Biochemist: How does a nanobody grip a surface where greasy side chains lie among acidic groups and exposed backbone? Burying the first is easy, but the others need partners to replace the water they lose. Our target is a bacterial phage-related protein.

Its sequence is MKREVWHMIILSIQEYDGLSEFELFLNKVSGKLAASICKKFHAYTELNDIYSCNSLKILKPKIWGYKGTIYKLRVDCGKESARVLFVKMANDNIVLLHGFVKKTRKTPSKDAKIAMANLERLKNNVEVTELPLTKYSF

The starting nanobody is EVQLVESGGGLVQPGRSLTLSCAASGFTGRRPPSGWYRQAPGKQRELVAAISNSGTNYADSVKGRFTISRDNAKNSIYLQMNSLRPEDTALYYCAALRNAFGDNYWGQGTQVTVSS

This is the structural model for those sequences.
């Protein structure tokens, strides 16, 4: 049997009962942008591979001074654009670290620092929960 | 404290059906991705079926015969097993994702025996 692990699962860091950190972000952006983000991640769970995507870049460890690989996914919806910072776990699961609406070309220092802090929390086994992708359907 | 308790196992004839249930308690948030594993004597534990917000996944040997489902209001997951065969004989375990690293919570297992 080739499937020895869970299907790709999109996780986020648990902040409150019933809500994760990333859900708080999704609740703050426009409904259309939130739906576009969730649709994109849902499509990637079907493919079981996000890493061939043209919209994917890396937050460069040398520039930001961290160990690991934080991915940055671009999601466009009309005139709005968001970035989702995430990591890949060894079991193919993805943990969403931080999201922000793009206002400049560069990753803002604040958003990069939040993602790096959340990576450290994850390394210390912070509680995670599955993102409810279908909640933000069309 | 998280607990997973399986039920519904037993002795059945080939071609018959069983429904396994897993009652979950002790979770502090949403139900995590969950599934059924099985282990036959002398063999490694193998994934049978999994369910998450992303959908369902099945071992090739059970596709078309087994169906996983869950009821989040009742904190339960189910495995409907149809057209049972002797090779389905195993100890069946309910599992739920425990952390981002892929560790699981495990139940104690329920025996399914398919024999004439």
């Amino acid at each position: 049997m080739k499937r020895e692990v869970w299907h790709m699962i999109i996780l986020s860091i648990q902040e409150y009962d019933g809500l994760s950190e990333f859900e708080l972000f999704l609740n703050k952006v426009s409904g259309k942008l939130a739906a576009s983000i969730c649709k994109k991640f849902h499509a990637y769970t079907e493919l079981n591979d996000i890493y061939s995507c043209n919209s994917l870049k890396i937050l460069k460890p040398k520039i930001w001074g961290y160990k690991g690989t934080i991915y940055k996914l671009r999601v466009d919806c009309g005139k709005e654009s968001a970035r989702v910072l995430f990591v890949k776990m060894a079991n193919d699961n993805i943990v969403l670290l931080h999201g922000f609406v793009k206002k400049t070309r560069k990753t803002p220092s604040k958003d990069a620092k939040i993602a790096m802090a959340n990576l450290e929390r994850l390394k210390n086994n912070v509680e995670v929960t599955e993102l409810p992708l279908t909640k933000y359907s069309f | 404290e998280v607990q997973l308790v399986e039920s519904g196992g037993g002795l059945v004839q080939p071609g018959r059906s069983l429904t396994l249930s897993c009652a979950a308690s002790g979770f502090t948030g949403r139900r995590p991705p969950s599934g059924w594993y099985r282990q036959a004597p002398g063999k490694q534990r193998e994934l049978v079926a999994a369910i998450s917000n992303s959908g369902t996944n099945y071992a090739d040997s059970v596709k078309g015969r087994f169906t996983i489902s869950r009821d989040n209001a009742k904190n339960s997951i189910y495995l409907q097993m149809n057209s049972l065969r002797p090779e389905d004989t195993a100890l069946y375990y309910c599992a739920a994702l425990r952390n981002a690293f892929g560790d699981n919570y495990w139940g104690q297992g329920t025996q399914v025996t398919v024999s004439s």

Structural biologist: All the structures and binding effects I describe are computational predictions, not laboratory measurements. Numbering runs sequentially along each chain, with no antibody scheme.

Initially, R30 in the binder's CDR1 loop forms a salt bridge with target E23, while P33 rests against target I9 and E130. In CDR2, A50 meets target W6, and N53 hydrogen bonds to target E130 and L131. In CDR3, L97 covers target L11, while A100 and F101 share target M89. This is our first baseline, which only an improvement replaces.

Biochemist: What does the first trial, T28->D/G35->F/N104->Q, do?

Structural biologist: It is predicted to diminish binding greatly. None of the original residues has a stable target contact, and the variant cannot be placed reliably, so contacts do not explain the loss.

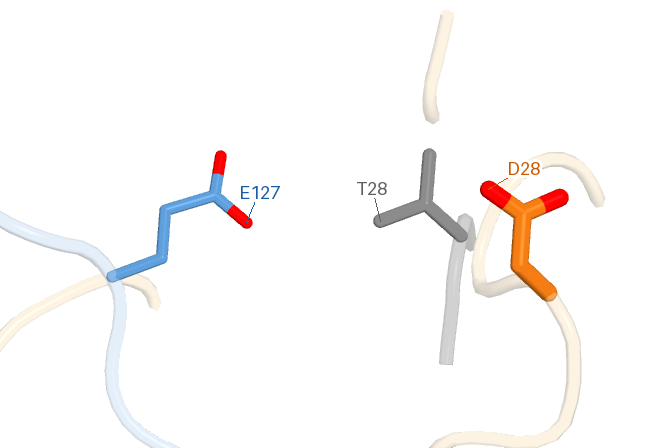
Binder T28->D is shown near target E127, with the old side chain gray, the new one orange and the target residue blue. Dashes in these pictures mark polar contacts in a single prediction; only those that persist from model to model count as bonds in the text.

Biochemist: And N57->E, in CDR2?

Structural biologist: That is computed to be unfavorable. N57 only grazes target V5, and the glutamate variant has no dependable placement. A negative charge may be costly beside that nonpolar side chain.

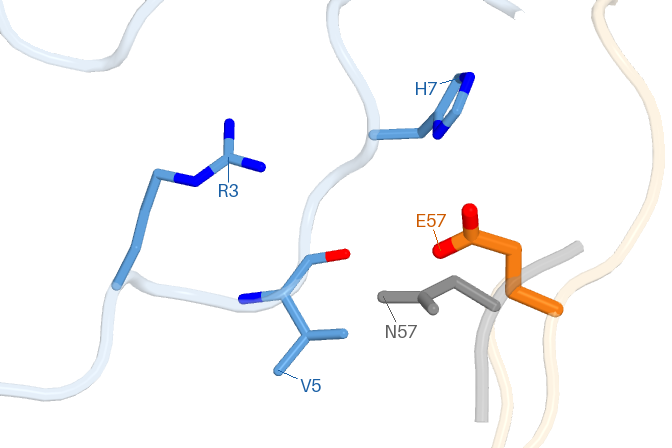
Binder N57->E is shown with target R3, V5 and H7.

Biochemist: What about R30->Q/S52->F/F101->E?

Structural biologist: The set is predicted to be strongly deleterious, and its binding geometry is uncertain. Glutamine cannot reproduce the salt bridge to target E23, glutamate replaces a ring lying against target M89 and N125, and phenylalanine adds bulk near target E130. Any of these could contribute.

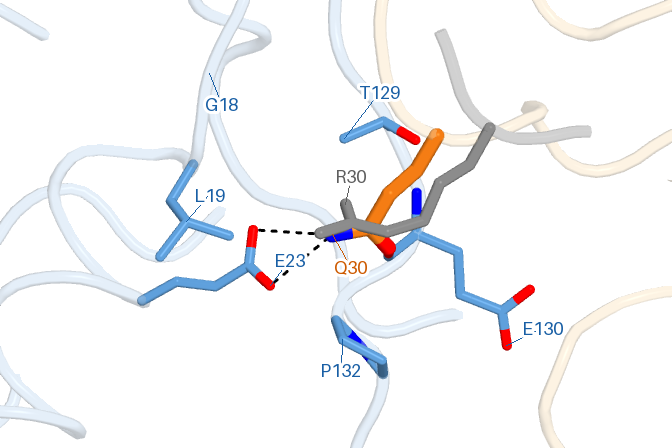
Binder R30->Q is shown with target G18, E23, E130 and P132.

Biochemist: How does P33->A/N57->D/N104->Y fare?

Structural biologist: It is computed to be highly unfavorable, and no credible complex emerges. Losing the proline ring against target I9 and E130 may matter, as may another acid near target V5, but their effects cannot be separated from the tyrosine's.

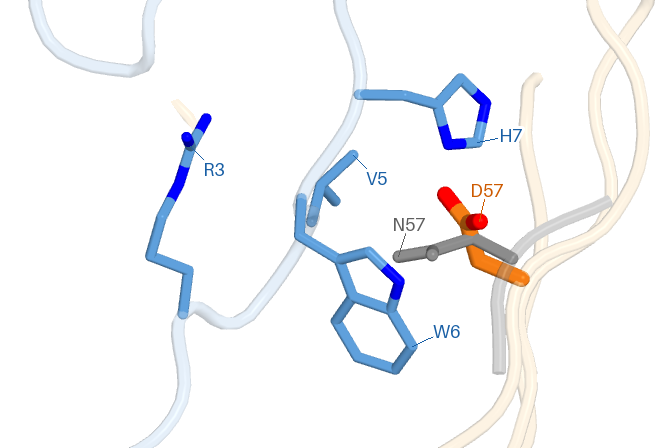
Binder N57->D is shown with target R3, V5, W6 and H7.

Biochemist: What happens with S34->Q/N53->H/G102->T?

Structural biologist: This is predicted to diminish binding sharply. N53 hydrogen bonds to the target, while S34 and G102 skim target W6 and N91, respectively. All three side chains grow, so crowding is conceivable, though there is no trustworthy arrangement to inspect.

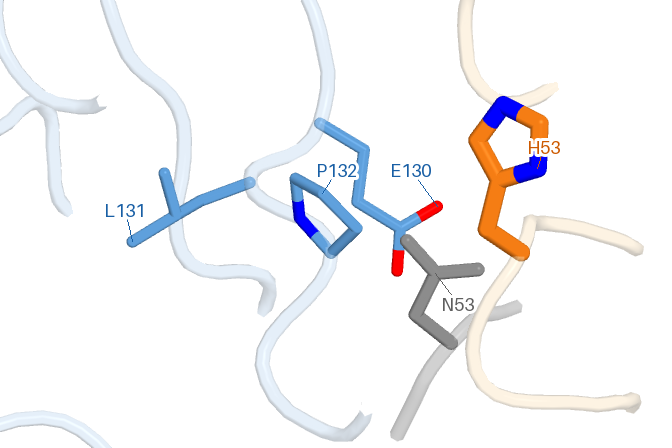
Binder N53->H is shown with target E130, L131 and P132.

Biochemist: And P33->A/S54->Y/L97->E?

Structural biologist: Together they are predicted to be severely deleterious. The original residues lean on target I9 and E130, T45, and L11, respectively, and the new contacts are unresolved. Putting a carboxylate where two leucines meet is one plausible cost.

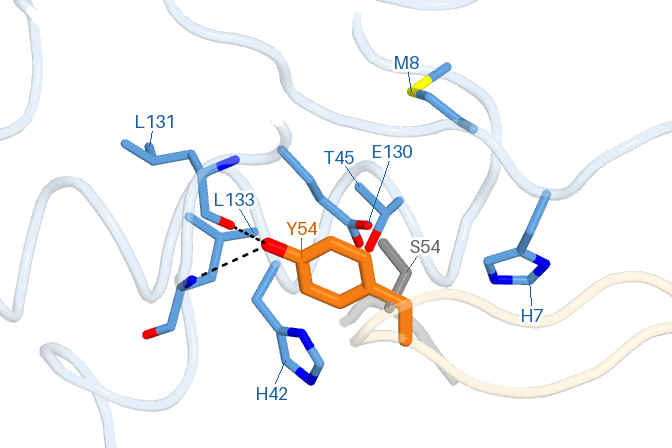
Binder S54->Y is shown with target H7, M8, T45 and E130.

Biochemist: What does N53->L do in CDR2?

Structural biologist: It is predicted to boost binding, and it enters the baseline. Leucine keeps the hydrogen bond to target E130, which uses the binder's backbone, and trades the bond to target L131 for packing against P132. Elsewhere, binder R30 gains a bond to the target's E130 backbone, and S54 loses its packing with target T45. Leucine against a proline ring probably repays the lost polar contact by burying nonpolar surface.

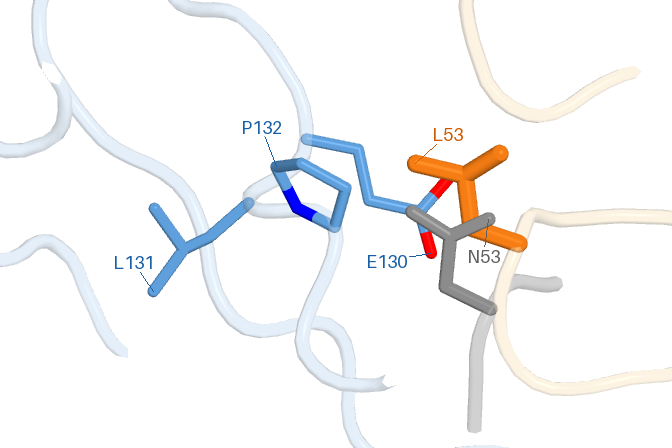
Binder N53->L is shown with target E130, L131 and P132.

Biochemist: From that baseline, what about S54->G/G55->D/A100->G?

Structural biologist: The combination is computed to be very unfavorable, with no reliable placement. Binder S54 and G55 have little or no contact, but A100 nestles against target M89 and V128. Removing its methyl group may leave a gap, and extra glycines may loosen both loops.

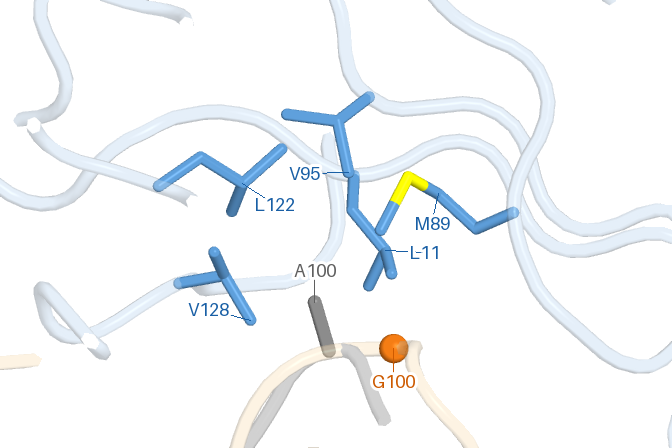
Binder A100->G is shown with target M89, V95 and V128.

Biochemist: And P33->A/N57->D/A100->V?

Structural biologist: This trial is predicted to be deleterious. A33 only brushes target I9 and E130, where proline fits closely. In this baseline N57 hydrogen bonds to the backbone of target V5, whereas D57 merely grazes target H7. V100 keeps target M89 and V128 while switching its backbone bond from target N91 to A90. The thinner contacts at 33 and 57 seem the likelier costs.

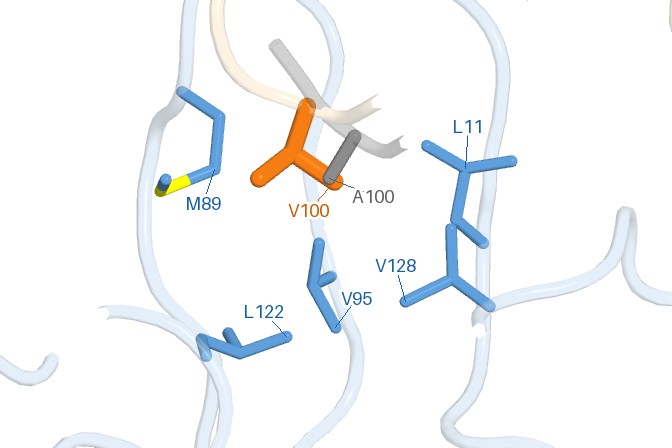
Binder A100->V is shown with target L11, M89 and V128.

Biochemist: How about P33->A/L53->N/A100->V?

Structural biologist: It is predicted to diminish binding substantially, and the complex is too uncertain to read. Giving up both the proline against target I9 and the leucine against target P132 may remove too much nonpolar contact.

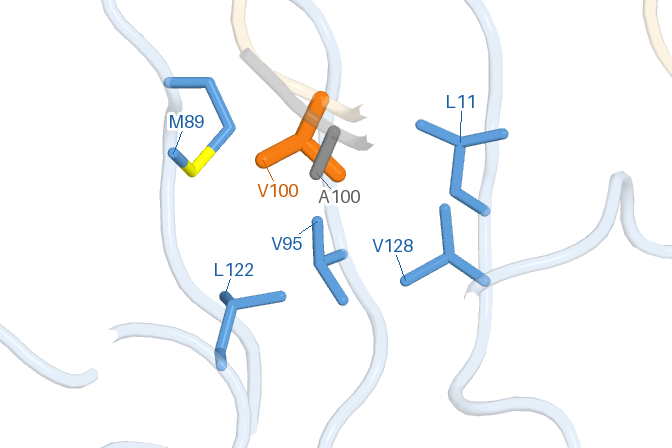
Binder A100->V is shown with target M89, L122 and V128.

Biochemist: What comes of P33->A/L53->F/S54->T?

Structural biologist: These are computed to be strongly unfavorable. F53 retains leucine's contacts with target E130 and P132, and T54 makes only glancing ones. A33 meets target W6 instead of I9 and E130, and binder A100 loses its bond to target N91, although L97 and N104 also reach target W6. Every trial containing P33->A fares poorly, but none isolates it.

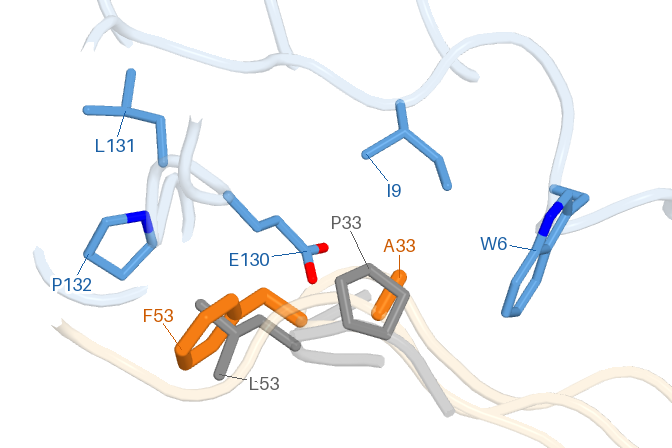
Binder L53->F and P33->A are shown with target W6, I9, E130 and P132.

Biochemist: And L53->N/S54->Y/A100->V?

Structural biologist: That set is predicted to be highly deleterious. Y54 reaches target I9, T45 and L133 and bonds to the backbone of I10 and L131, while V100 adds target V95. However, position 53 loses target P132, R30 loses bonds to target T129 and E130, and F101 leaves target N125. Extensive new contacts apparently need not compensate for disturbing existing ones.

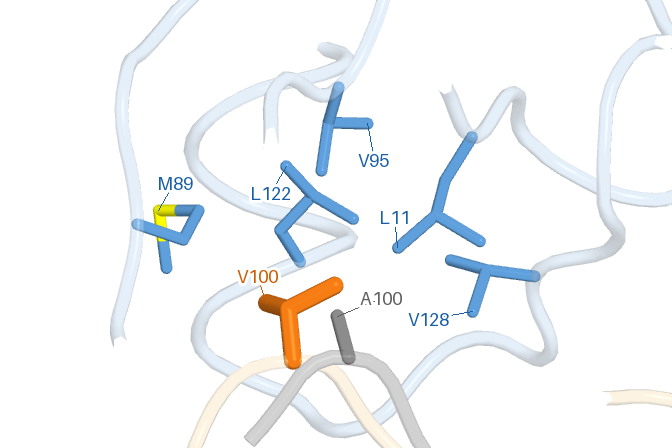
Binder A100->V is shown with target M89, V95 and V128.

Biochemist: What does T28->H/S52->L/Y58->K give?

Structural biologist: It is predicted to be beneficial, and all three substitutions join the baseline. In CDR1, T28 only skims target Q14 and E127. H28 lies against target E15, Y16 and E127, hydrogen bonding to D17 and the E15 backbone, and through its own backbone to E127. Histidine offers a flat ring and a hydrogen bond donor, which plausibly suits this acidic loop.

In CDR2, L52 turns serine's faint contact with target E130 into packing against W6, I9 and E130. Position 58 has no lasting contact either way. Binder F101 gains target L122, though R30 and A100 give up some hydrogen bonds. No single substitution can take the credit here.

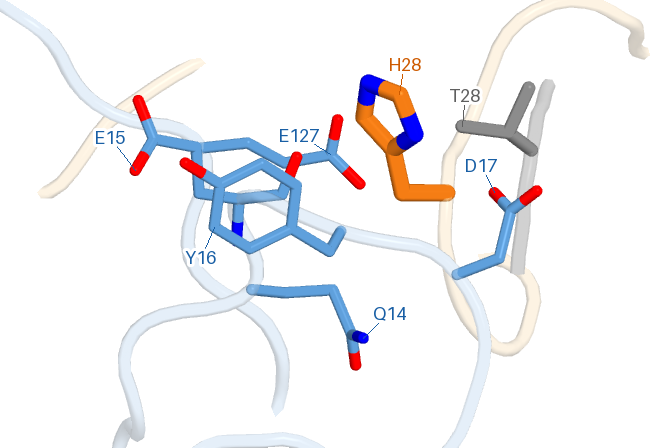
Binder T28->H is shown with target E15, Y16, D17 and E127.

Biochemist: How does R31->I/S54->R/R98->K compare?

Structural biologist: It is computed to be favorable and becomes the baseline. S54 bonds only to target E130. R54 keeps the bond made by its backbone, reaches the backbone of target H7 and M8, and lies along target T45. Arginine's length and multiple donors may suit those exposed carbonyls. Positions 31 and 98 have little or no contact before or after, though they could act indirectly, and binder L52 loses target W6.

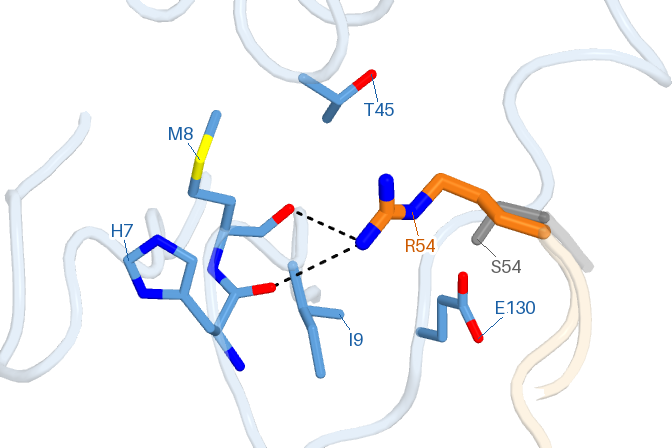
Binder S54->R is shown with target H7, M8, T45 and E130.

Biochemist: What about H28->T on its own?

Structural biologist: The reversal is predicted to diminish binding. Threonine contacts target Q14 and Y16 and bonds to E127, but lacks the bonds to target E15 and D17. This isolates a contribution from histidine, probably because it reaches partners that threonine cannot.

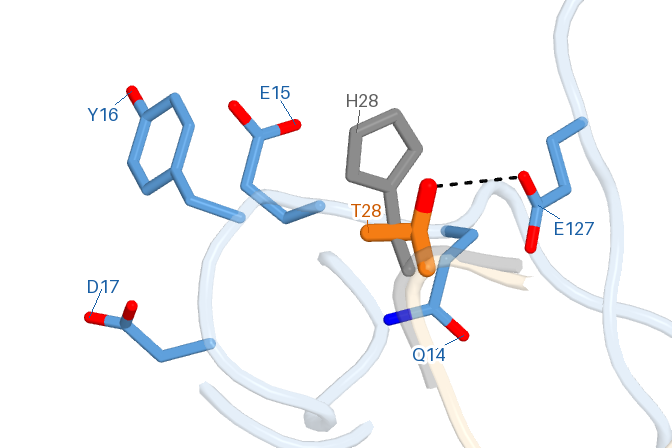
Binder H28->T is shown with target Q14, E15, Y16, D17 and E127.

Biochemist: And S34->F/G102->W/D103->W?

Structural biologist: They are predicted to be strongly deleterious. Positions 34 and 102 lose their light contact with target W6, W102 only grazes target N91, and 103 stays unengaged. The nanobody shifts, gaining a salt bridge from K98 to target E127 but pulling H28 off target E15 and Y16. The added bulk may displace the binder while burying little.

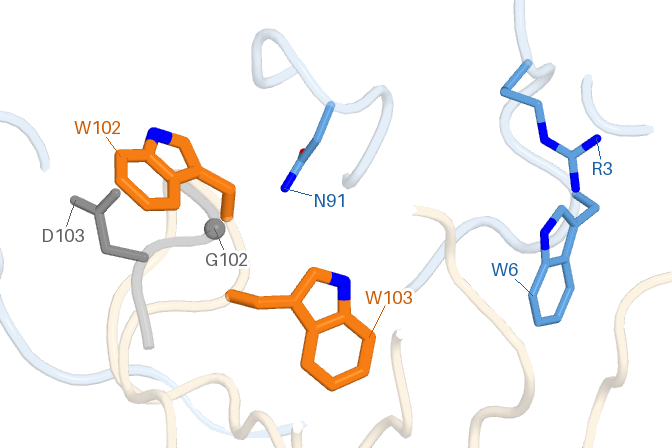
Binder G102->W and D103->W are shown with target R3, W6 and N91.

Biochemist: What happens with H28->F/P33->L/G102->A?

Structural biologist: This is computed to be very unfavorable, leaving no convincing bound arrangement. Phenylalanine cannot make histidine's side-chain hydrogen bonds. Replacing the proline against target W6, I9 and E130, or the glycine near target K2, might also reshape the loops.

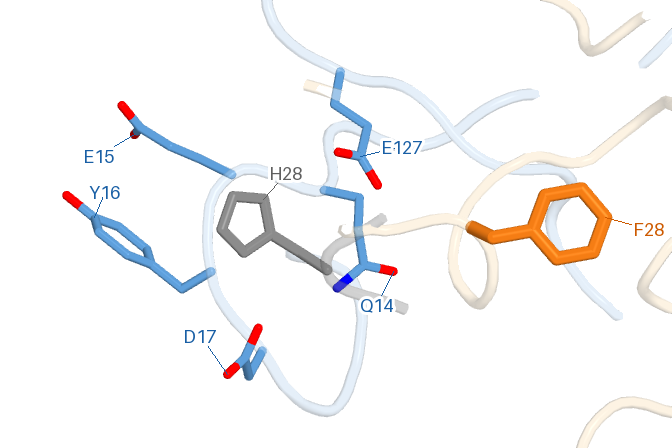
Binder H28->F, laid onto the earlier design's pose, is shown with target E15, Y16, D17 and E127.

Biochemist: Which design is best overall?

Structural biologist: The one carrying T28->H/R31->I/S52->L/N53->L/S54->R/Y58->K/R98->K. Together these are predicted to boost binding greatly over the start, with a confidently modelled interface.

Its sequence is EVQLVESGGGLVQPGRSLTLSCAASGFHGRIPPSGWYRQAPGKQRELVAAILLRGTNKADSVKGRFTISRDNAKNSIYLQMNSLRPEDTALYYCAALKNAFGDNYWGQGTQVTVSS

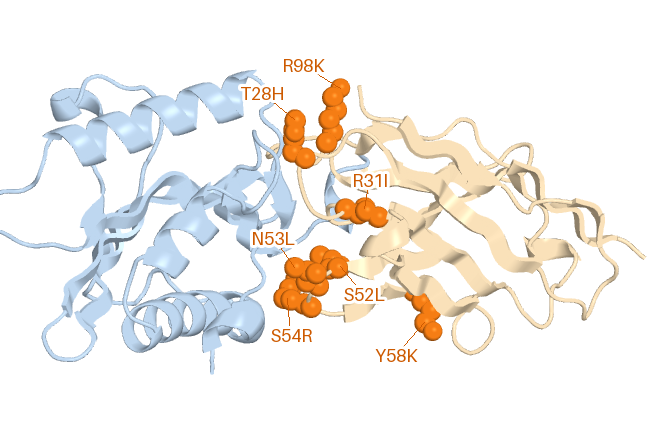
The final complex is shown with the target pale blue, the binder pale orange and side chains that differ from the start as orange spheres.

Biochemist: So what does this target want from a binder?

Structural biologist: The predictions favor nonpolar packing flanked by hydrogen bond donors. Single substitutions support histidine at 28, facing target E15 to D17, and leucine at 53, against target P132. The modelled interface also uses arginine at 30 for target E23 and at 54 for the backbone of target H7 and M8, while the CDR2 backbone holds target E130. Binder P33, A50, L52 and L97 cover target W6, I9 and L11, and small A100 with aromatic F101 covers target M89 and L122.

The predictions disfavor glutamate at 57. Less certainly, because the substitutions come in groups, they argue against replacing P33, putting acids at 97 or 101, adding glycines at 54 and 100, or loading 34, 102 and 103 with large aromatic rings.